The target was a DUF4437 domain-containing protein from Pseudomonadota.

Target sequence: MHAGKCLLVVMTSLLAGCASSSVQPLGESMIVVPIEAAQFVPVDPASPNGTQVAVLSGDPTSGPSAMLMRLRKGGGTPHIHSSDYQLVVLQGTMKHLGKGQAAADGKPLNPGSYWFQPGGKTHADPCLTDECLLFIVWAGKRDGRLPTEGDQ

Starting minibinder: MSKTLFEALKEALEDPELRERVSRPEVREAFLKLLEAYERLAEAIRRGEDAYEAKEEVVRAYFELRDAYEEKYGEDIFKDVDFAEFFV

The predicted pose of the binder on its target:
Amino acid sequence: MHAGKCLLVVMTSLLAGCASSSVQPLGESMIVVPIEAAQFVPVDPASPNGTQVAVLSGDPTSGPSAMLMRLRKGGGTPHIHSSDYQLVVLQGTMKHLGKGQAAADGKPLNPGSYWFQPGGKTHADPCLTDECLLFIVWAGKRDGRLPTEGDQ
Amino acid sequence: MSKTLFEALKEALEDPELRERVSRPEVREAFLKLLEAYERLAEAIRRGEDAYEAKEEVVRAYFELRDAYEEKYGEDIFKDVDFAEFFV
Repeated sequence: MHAGKCLLVVMTSLLAGCASSSVQPLGESMIVVPIEAAQFVPVDPASPNGTQVAVLSGDPTSGPSAMLMRLRKGGGTPHIHSSDYQLVVLQGTMKHLGKGQAAADGKPLNPGSYWFQPGGKTHADPCLTDECLLFIVWAGKRDGRLPTEGDQ
Repeated sequence: MSKTLFEALKEALEDPELRERVSRPEVREAFLKLLEAYERLAEAIRRGEDAYEAKEEVVRAYFELRDAYEEKYGEDIFKDVDFAEFFV
């Protein structure tokens, strides 16, 4: 009985088939959101009939984004965001007021109206109609604080 | 993650230490004013009414409570609150 040499050639092809999906930054891929596909979510879960936001691109909790915002009539509380934003009125009538500007002195801003708001500056945004719909582009995260003495 | 004003008020009612602090005579009136103002704001929203006056009341009561609480305890009771739900 002669033991024949078994040469086992194991060709292990490690196909590291990692299907890596790259996380793409905002602005490298086309994004299309038909209006009927926009997913509006209340900003305060305790007030489902209050202000609602539909994020279109990016993540407003951490960086730049684009969104739709649906407001009810009212508002106009002076406030500050840390980030710049640009806005177009899509539906309804707004005002945009600087620090200390009375609402009566603001111009009515009908659909198609635009404004730029710098971060760190006091402003107010009343909705004059039963509902307003806004398109907003944030240069950084969206936050909010109340102004204190010394804020411009 | 930051919290909303509603979450902060709920926490002050539910956490024993915070509830004790806001019940002290130096702070209690301001805390109750803010609760009442917030409740009126929530009612205006439910009824679909212009909430401007109600939001102004919340802002005034917010500053009263913040000031009273800081004077008594040396702390900002609202340090983790993001007010984004109040604004554009």

Every structure and every effect on binding described here was computed, with nothing measured in an experiment.

The first mutant, K55Y+E56R+A84D, gave a predicted loss in binding. In the binder's helix 4, Lys55 had only grazed target Gly75 and Thr77, and Glu56 had no lasting contact. Ala84, in the binder's C-terminal tail, had rested against target Asp143 and hydrogen bonded through its backbone to Arg142. An aspartate there might be repelled by Asp143, but the mutant could not be placed reliably on the target, so this remained a guess. The starting sequence stayed as the working design.

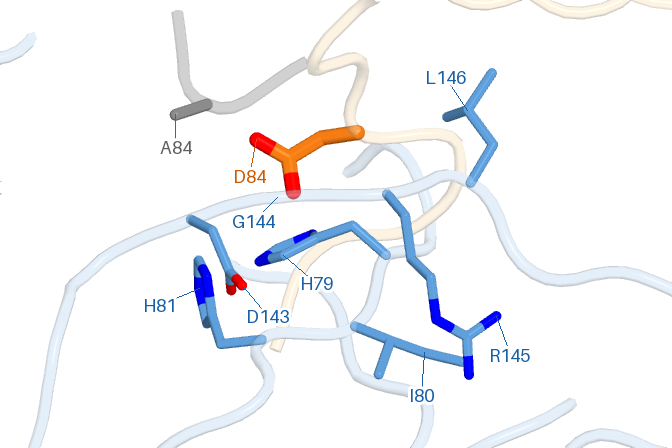
A84D overlaid on the earlier design's pose, with the old side chain in gray, the new one in orange and target residues, including His81, Asp143 and Gly144, in blue. Here and below, any dashes link polar atoms that lie close in one sampled model; the text counts only contacts that most of the models share.

With Y52S+A84D, computed binding went down sharply. Tyr52 in binder helix 4 had lain against target Gly75 and Gly76, whose lack of side chains lets a ring approach the backbone. No trustworthy complex emerged to show what serine did instead. Both mutants so far had put an acid beside target Asp143, which cast suspicion on A84D without isolating it.

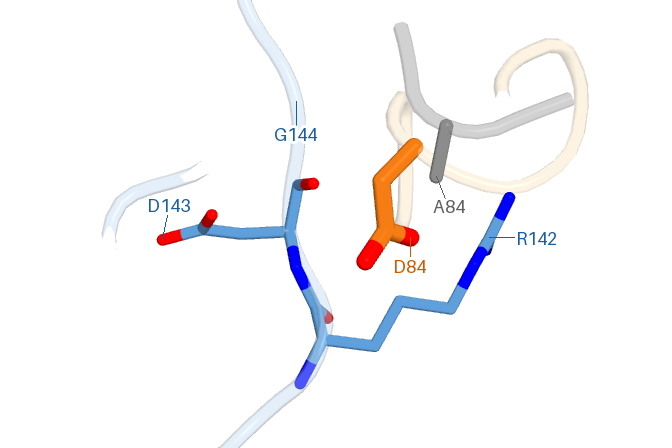
A84D beside target Arg142, Asp143 and Gly144.

Y52G+V59Q+V88A brought a large predicted loss. It removed the binder's Tyr52 ring, made helix 4 polar where Val59 had met target Leu146, and shortened the terminal Val88, which had nestled against target Met69, Asp125 and Leu134. Each change plausibly gave up nonpolar contact, although the mutant's binding mode was too uncertain to confirm that.

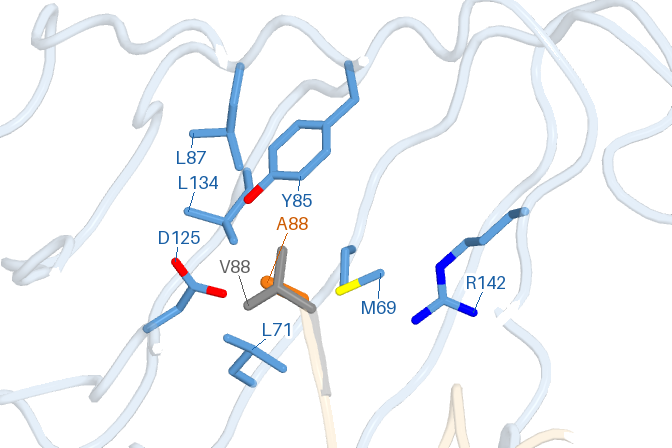
V88A among target Met69, Leu71, Tyr85, Asp125 and Leu134.

Predicted affinity fell with I45L+Y62W+D82N. On the binder, Ile45 in helix 3 had touched target Ser47 and Asn49, Tyr62 in helix 4 had leaned on target Leu146, and Asp82 in the tail had met target Asp143 while hydrogen bonding to the backbone of Gly144. Such conservative-looking swaps still alter branching, bulk and charge. Without a dependable model of the complex, there was no telling which mattered.

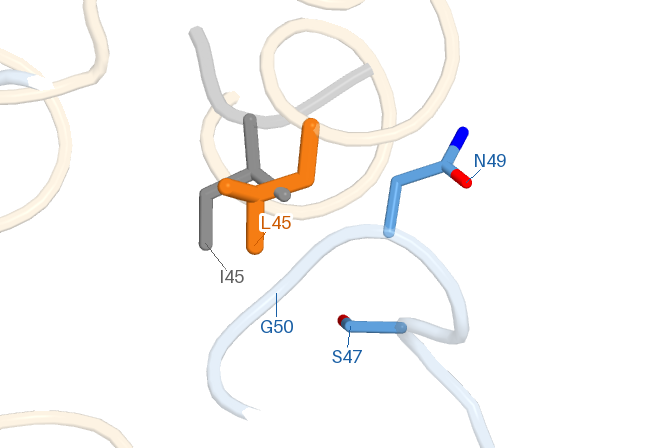
I45L near target Ser47, Asn49 and Gly50.

A42V+Y52S produced a predicted gain and became the working design. Ala42 in binder helix 3 had made no steady contact, whereas the larger valine reached target Ala46, a natural match of small nonpolar groups. Binder Ser52 exchanged the ring's contact with target Gly75 and Gly76 for a hydrogen bond to the Gly75 backbone. Either mutation could have supplied the gain. Serine was evidently acceptable in this setting, which pointed further toward A84D as the trouble in the earlier pair.

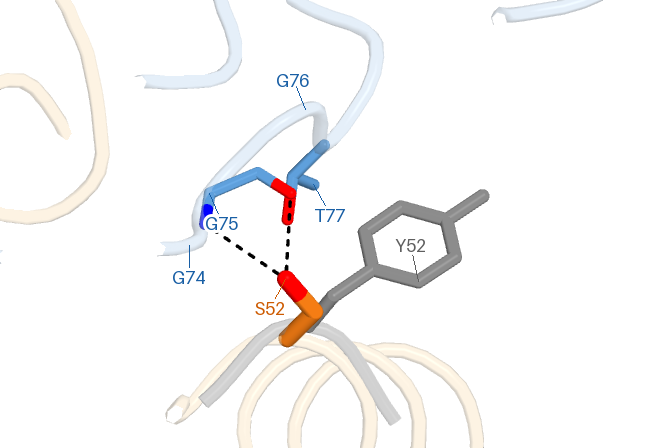
Y52S along the target loop from Gly74 to Thr77.

For D50A+F83Y+A84G, computed binding dropped steeply. Binder Ala50, in the loop between helices 3 and 4, lost the aspartate's faint contact with target Lys73 and Gly74. In the tail, Tyr83 kept the backbone hydrogen bond to target Gly144 and the contact with Leu146 but no longer met Arg145, while Gly84 kept its bond to target Arg142 and let go of Asp143. Binder Val88 gained backbone hydrogen bonds to target Tyr85 and His123, but thinner packing and a floppier tail may have outweighed them.

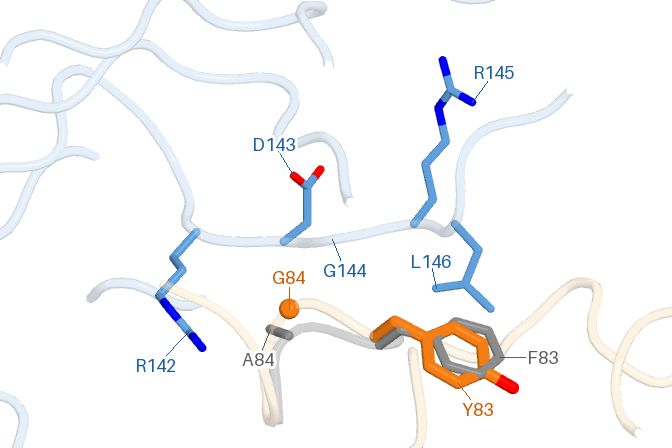
F83Y and A84G against the target stretch from Arg142 to Leu146.

I45V+D50I+F63P led to a large predicted loss. The binder's Ile45 was trimmed beside target Ser47 and Asn49, its peripheral Asp50 became hydrophobic, and its Phe63, which had touched target Leu146, became proline. Proline lacks the amide hydrogen that a helix relies on, so damage to helix 4 was a reasonable suspect, though no reliable bound structure was available to check.

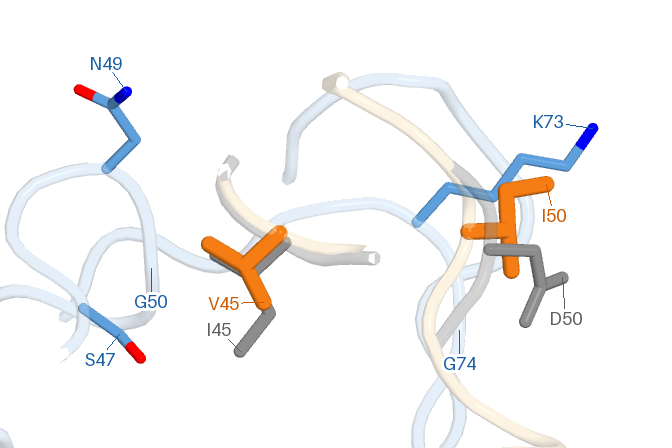
I45V and D50I overlaid on the earlier design's pose, near target Ser47, Asn49, Lys73 and Gly74.

With I45A+V59M+A84S, predicted affinity fell. Binder Ala45 traded side-chain packing for a backbone hydrogen bond to target Asn49, Met59 reached target Thr77 as well as Leu146, and Ser84 added a hydrogen bond to target Arg142 but left Asp143. Further bonds formed from binder Arg66 to target Pro147 and from binder Glu85 to target Ser47 and Thr51. However, the recently acquired contacts of binder Val42 and Ser52 disappeared, as did the packing of Asp82 against target Asp143. The new bonds apparently did not pay for the disturbance elsewhere.

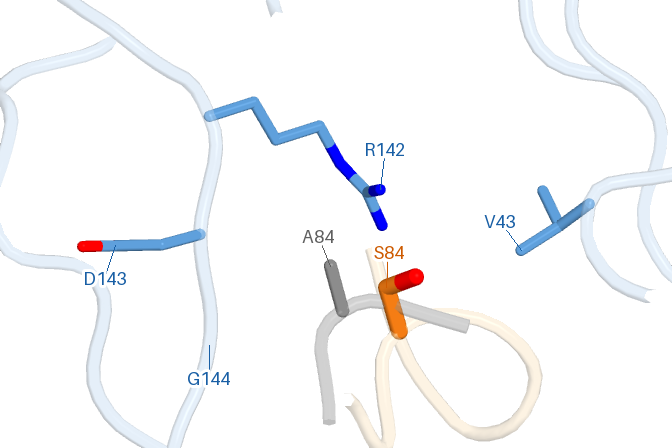
A84S with target Val43, Arg142, Asp143 and Gly144.

A84S+E85L+F87G sent computed binding up sharply, and all three mutations joined the working design. Binder Ser84 now bonded to target Arg142 through both its hydroxyl and its backbone while staying against Asp143. Binder Leu85 only brushed target Val43, where glutamate had packed, but it removed a negative charge from beside target Asp44.

Binder Gly87 kept its backbone bond to target Arg142 and surrendered the ring's contacts with Thr77, His79 and Leu146. The neighboring binder Phe86 took over at target Thr77 and Leu146, and Val88 gained a backbone bond to target Tyr85. Charge relief and a better-seated tail were both plausible causes, and no single mutation could claim the credit.

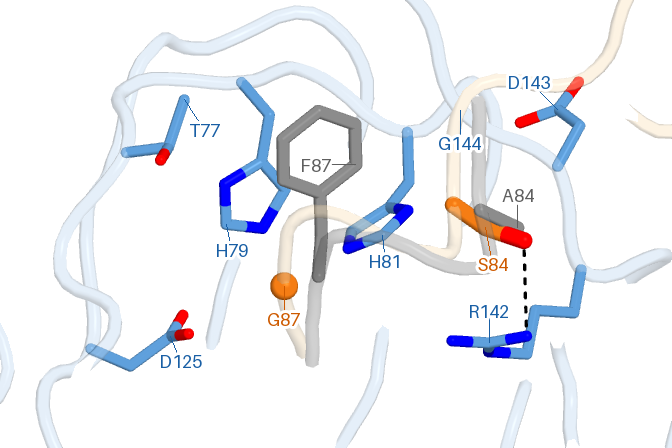
F87G and A84S with target Thr77, His79, Arg142 and Asp143.

Predicted affinity rose with E53R+A54E+K55N, which was also carried forward. In binder helix 4, positions 53 and 54 had no stable contact before or after, and Asn55 skimmed target Gly75 and Thr77 much as lysine had. The new contact lay elsewhere, between binder Val88 and target Ile136. An indirect shift in how the binder sat was possible, but the local contacts did not explain the gain.

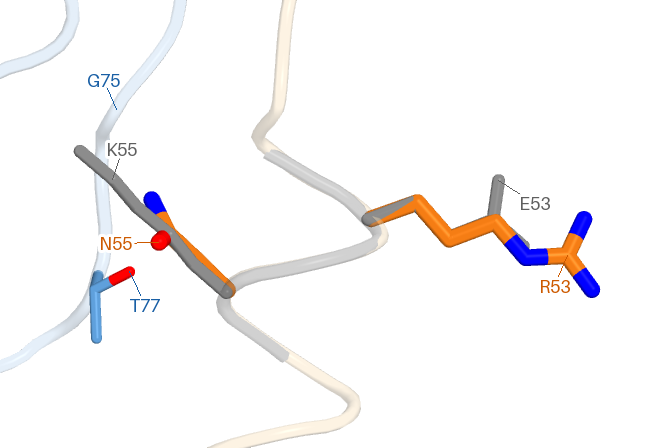
K55N and E53R with target Gly75 and Thr77.

V81E+F83L caused a large predicted loss. Binder Val81 had been at the very edge of target Gly144, whereas Phe83 had paired backbones with that glycine and lain across Arg145 and Leu146. Leucine may have covered this surface less well than a flat ring, and glutamate added negative charge in the vicinity of target Asp143. Both ideas were tentative, since the mutant found no convincing placement.

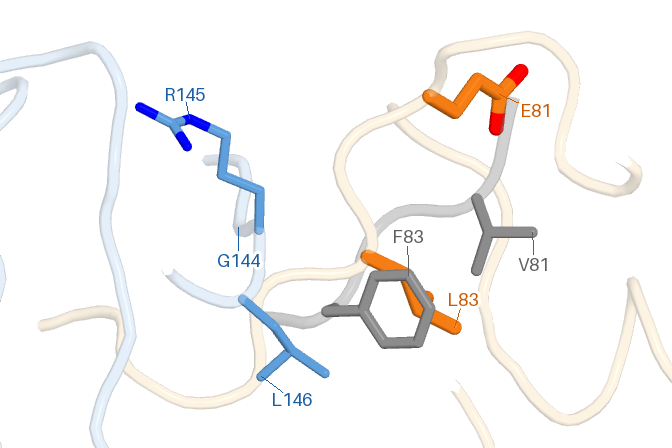
F83L and V81E overlaid on the earlier design's pose, beside target Gly144, Arg145 and Leu146.

With D50S+R66K+F86L, computed binding went far down. Binder Ser50 remained marginal at target Lys73 and Gly74, and Lys66 in helix 4 lost arginine's slight touch on target Thr148. In the tail, Leu86 still met target Thr77 and Leu146, and Leu85 even settled against target Val43. Perhaps leucine filled the space at position 86 less completely than phenylalanine, but these modest contact changes did not account for so large a drop.

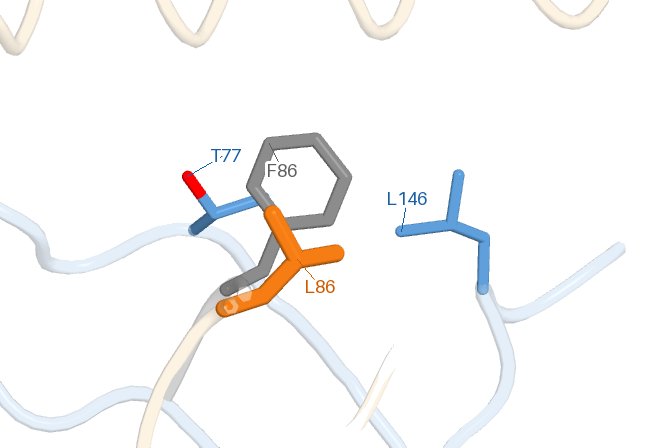
F86L with target Thr77 and Leu146.

T4W+S84N+G87Y made predicted affinity fall steeply. Trp4, near the binder's N terminus, made firmer contact with target Val43 than threonine had. Binder Asn84 touched target Asp143 and Gly144 and kept a side-chain bond to Arg142, but lost the backbone one. Binder Tyr87 reclaimed target Thr77 and His79, while Phe86 came away from target Thr77 and Leu146, and Phe83 from target Arg145. This suggested that rings at binder positions 86 and 87 competed for the same surface.

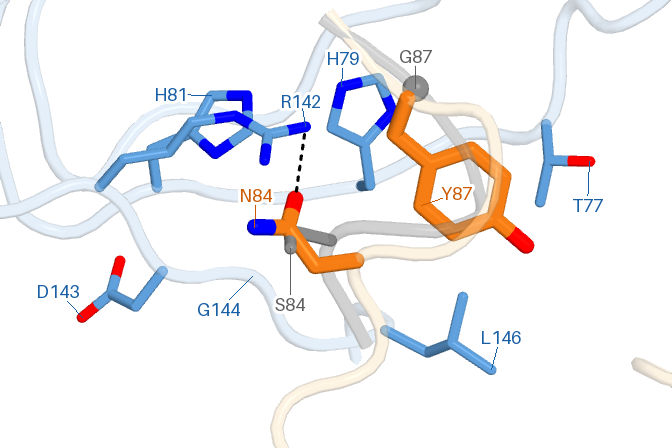
S84N and G87Y with target Thr77, His79, Arg142, Asp143 and Gly144.

A large predicted loss followed D82G+F83W. Binder Gly82 gave up the aspartate's contact with target Asp143 and its hydrogen bond to Gly144, while Trp83 preserved the contacts of phenylalanine. Farther along the tail, Ser84 lost its side-chain bond to target Arg142 and Phe86 left target Thr77 and Leu146, although Val88 picked up target Leu87. A missing anchor, a bulkier ring or both seemed to have unsettled the neighboring residues.

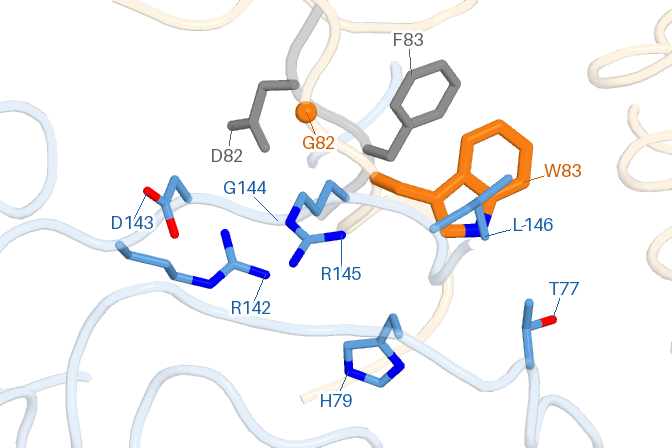
F83W and D82G with target Thr77, His79 and the stretch from Arg142 to Leu146.

Computed binding plunged with T4D+F63M+V88G. Binder Thr4 had hardly reached target Val43, and Phe63 had helped cover target Leu146. Binder Val88 had by now been seated among target Met69, Leu71, Tyr85, Asp125, Leu134 and Ile136, with backbone hydrogen bonds to His79, His81, Tyr85, His123 and Asp125. Glycine would leave that largely hydrophobic pocket empty. This reading agreed with the earlier V88A mutant, though both carried other mutations and neither yielded a reliable complex.

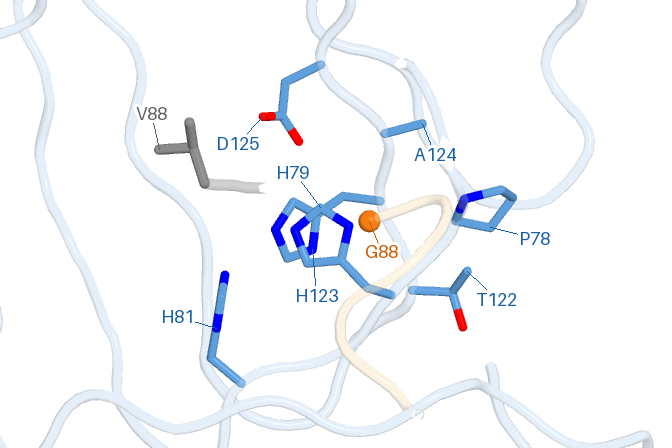
V88G overlaid on the earlier design's pose, near target His79, His81, His123 and Asp125.

I45V+E49L+D50G registered a predicted loss. Binder Val45 stayed against target Ser47 and added a backbone bond to Asn49. In the adjoining binder loop, Leu49 lost glutamate's light contact with target Lys73, and Gly50 still grazed that lysine but no longer Gly74. Binder Asn55 gained a bond to target Thr77, while Ser84 slipped off target Asp143. Removing two acids near a lysine may have cost some electrostatic attraction.

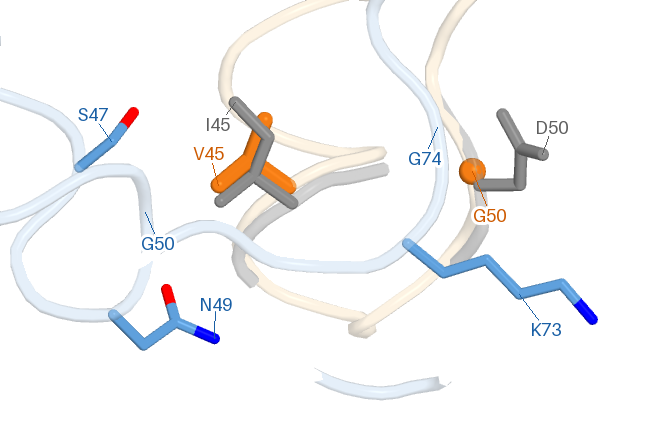
I45V and D50G with target Ser47, Asn49, Lys73 and Gly74.

The best design overall therefore carried A42V+Y52S+E53R+A54E+K55N+A84S+E85L+F87G. Its predicted binding was far stronger than that of the start, and its interface was modelled with confidence.

Final minibinder: MSKTLFEALKEALEDPELRERVSRPEVREAFLKLLEAYERLVEAIRRGEDASRENEEVVRAYFELRDAYEEKYGEDIFKDVDFSLFGV

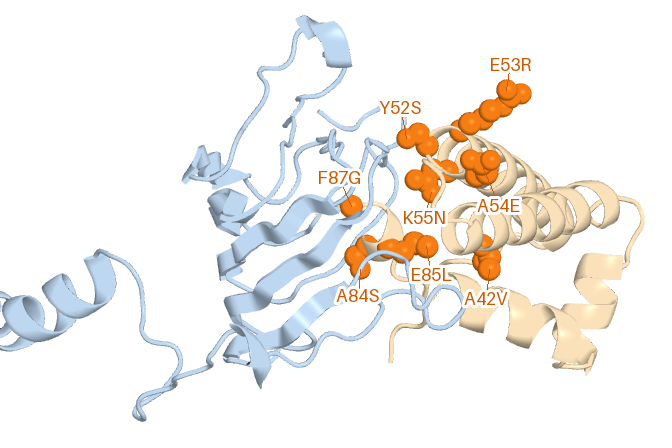
The whole final complex, with the target in pale blue, the binder in pale orange and the side chains that differ from the start as orange spheres.

Against this target, the predictions favored a binder anchored by its C-terminal tail. Val88 put a branched hydrophobic side chain into the pocket formed largely by the target's strands, with its backbone held by polar residues. Binder Asp82, Phe83 and Ser84 followed the target loop from Arg142 to Leu146, supplying a hydrogen bond acceptor, a plain aromatic ring and a small hydroxyl. The preferred tail also combined an uncharged residue at 85, phenylalanine at 86 and glycine at 87. On the binder's helices, Val59, Tyr62 and Phe63 gave target Leu146 nonpolar cover, Ser52 bonded to the backbone of target Gly75, and Tyr38 bonded to target Asp44, while the hydrophobic Phe6, Val42 and Ile45 lined the target loop from Pro45 to Ser47.

The predictions disfavored mutants that shrank binder Val88, replaced Asp82, Phe83 or Phe86, returned a ring to position 87 or put proline in helix 4. They also leaned against acids at binder positions 84 and 85, next to target Asp143 and Asp44, and every mutant that removed binder Asp50, near target Lys73, showed a predicted loss. Because the mutations always came in groups, each of these preferences remained an inference from combinations.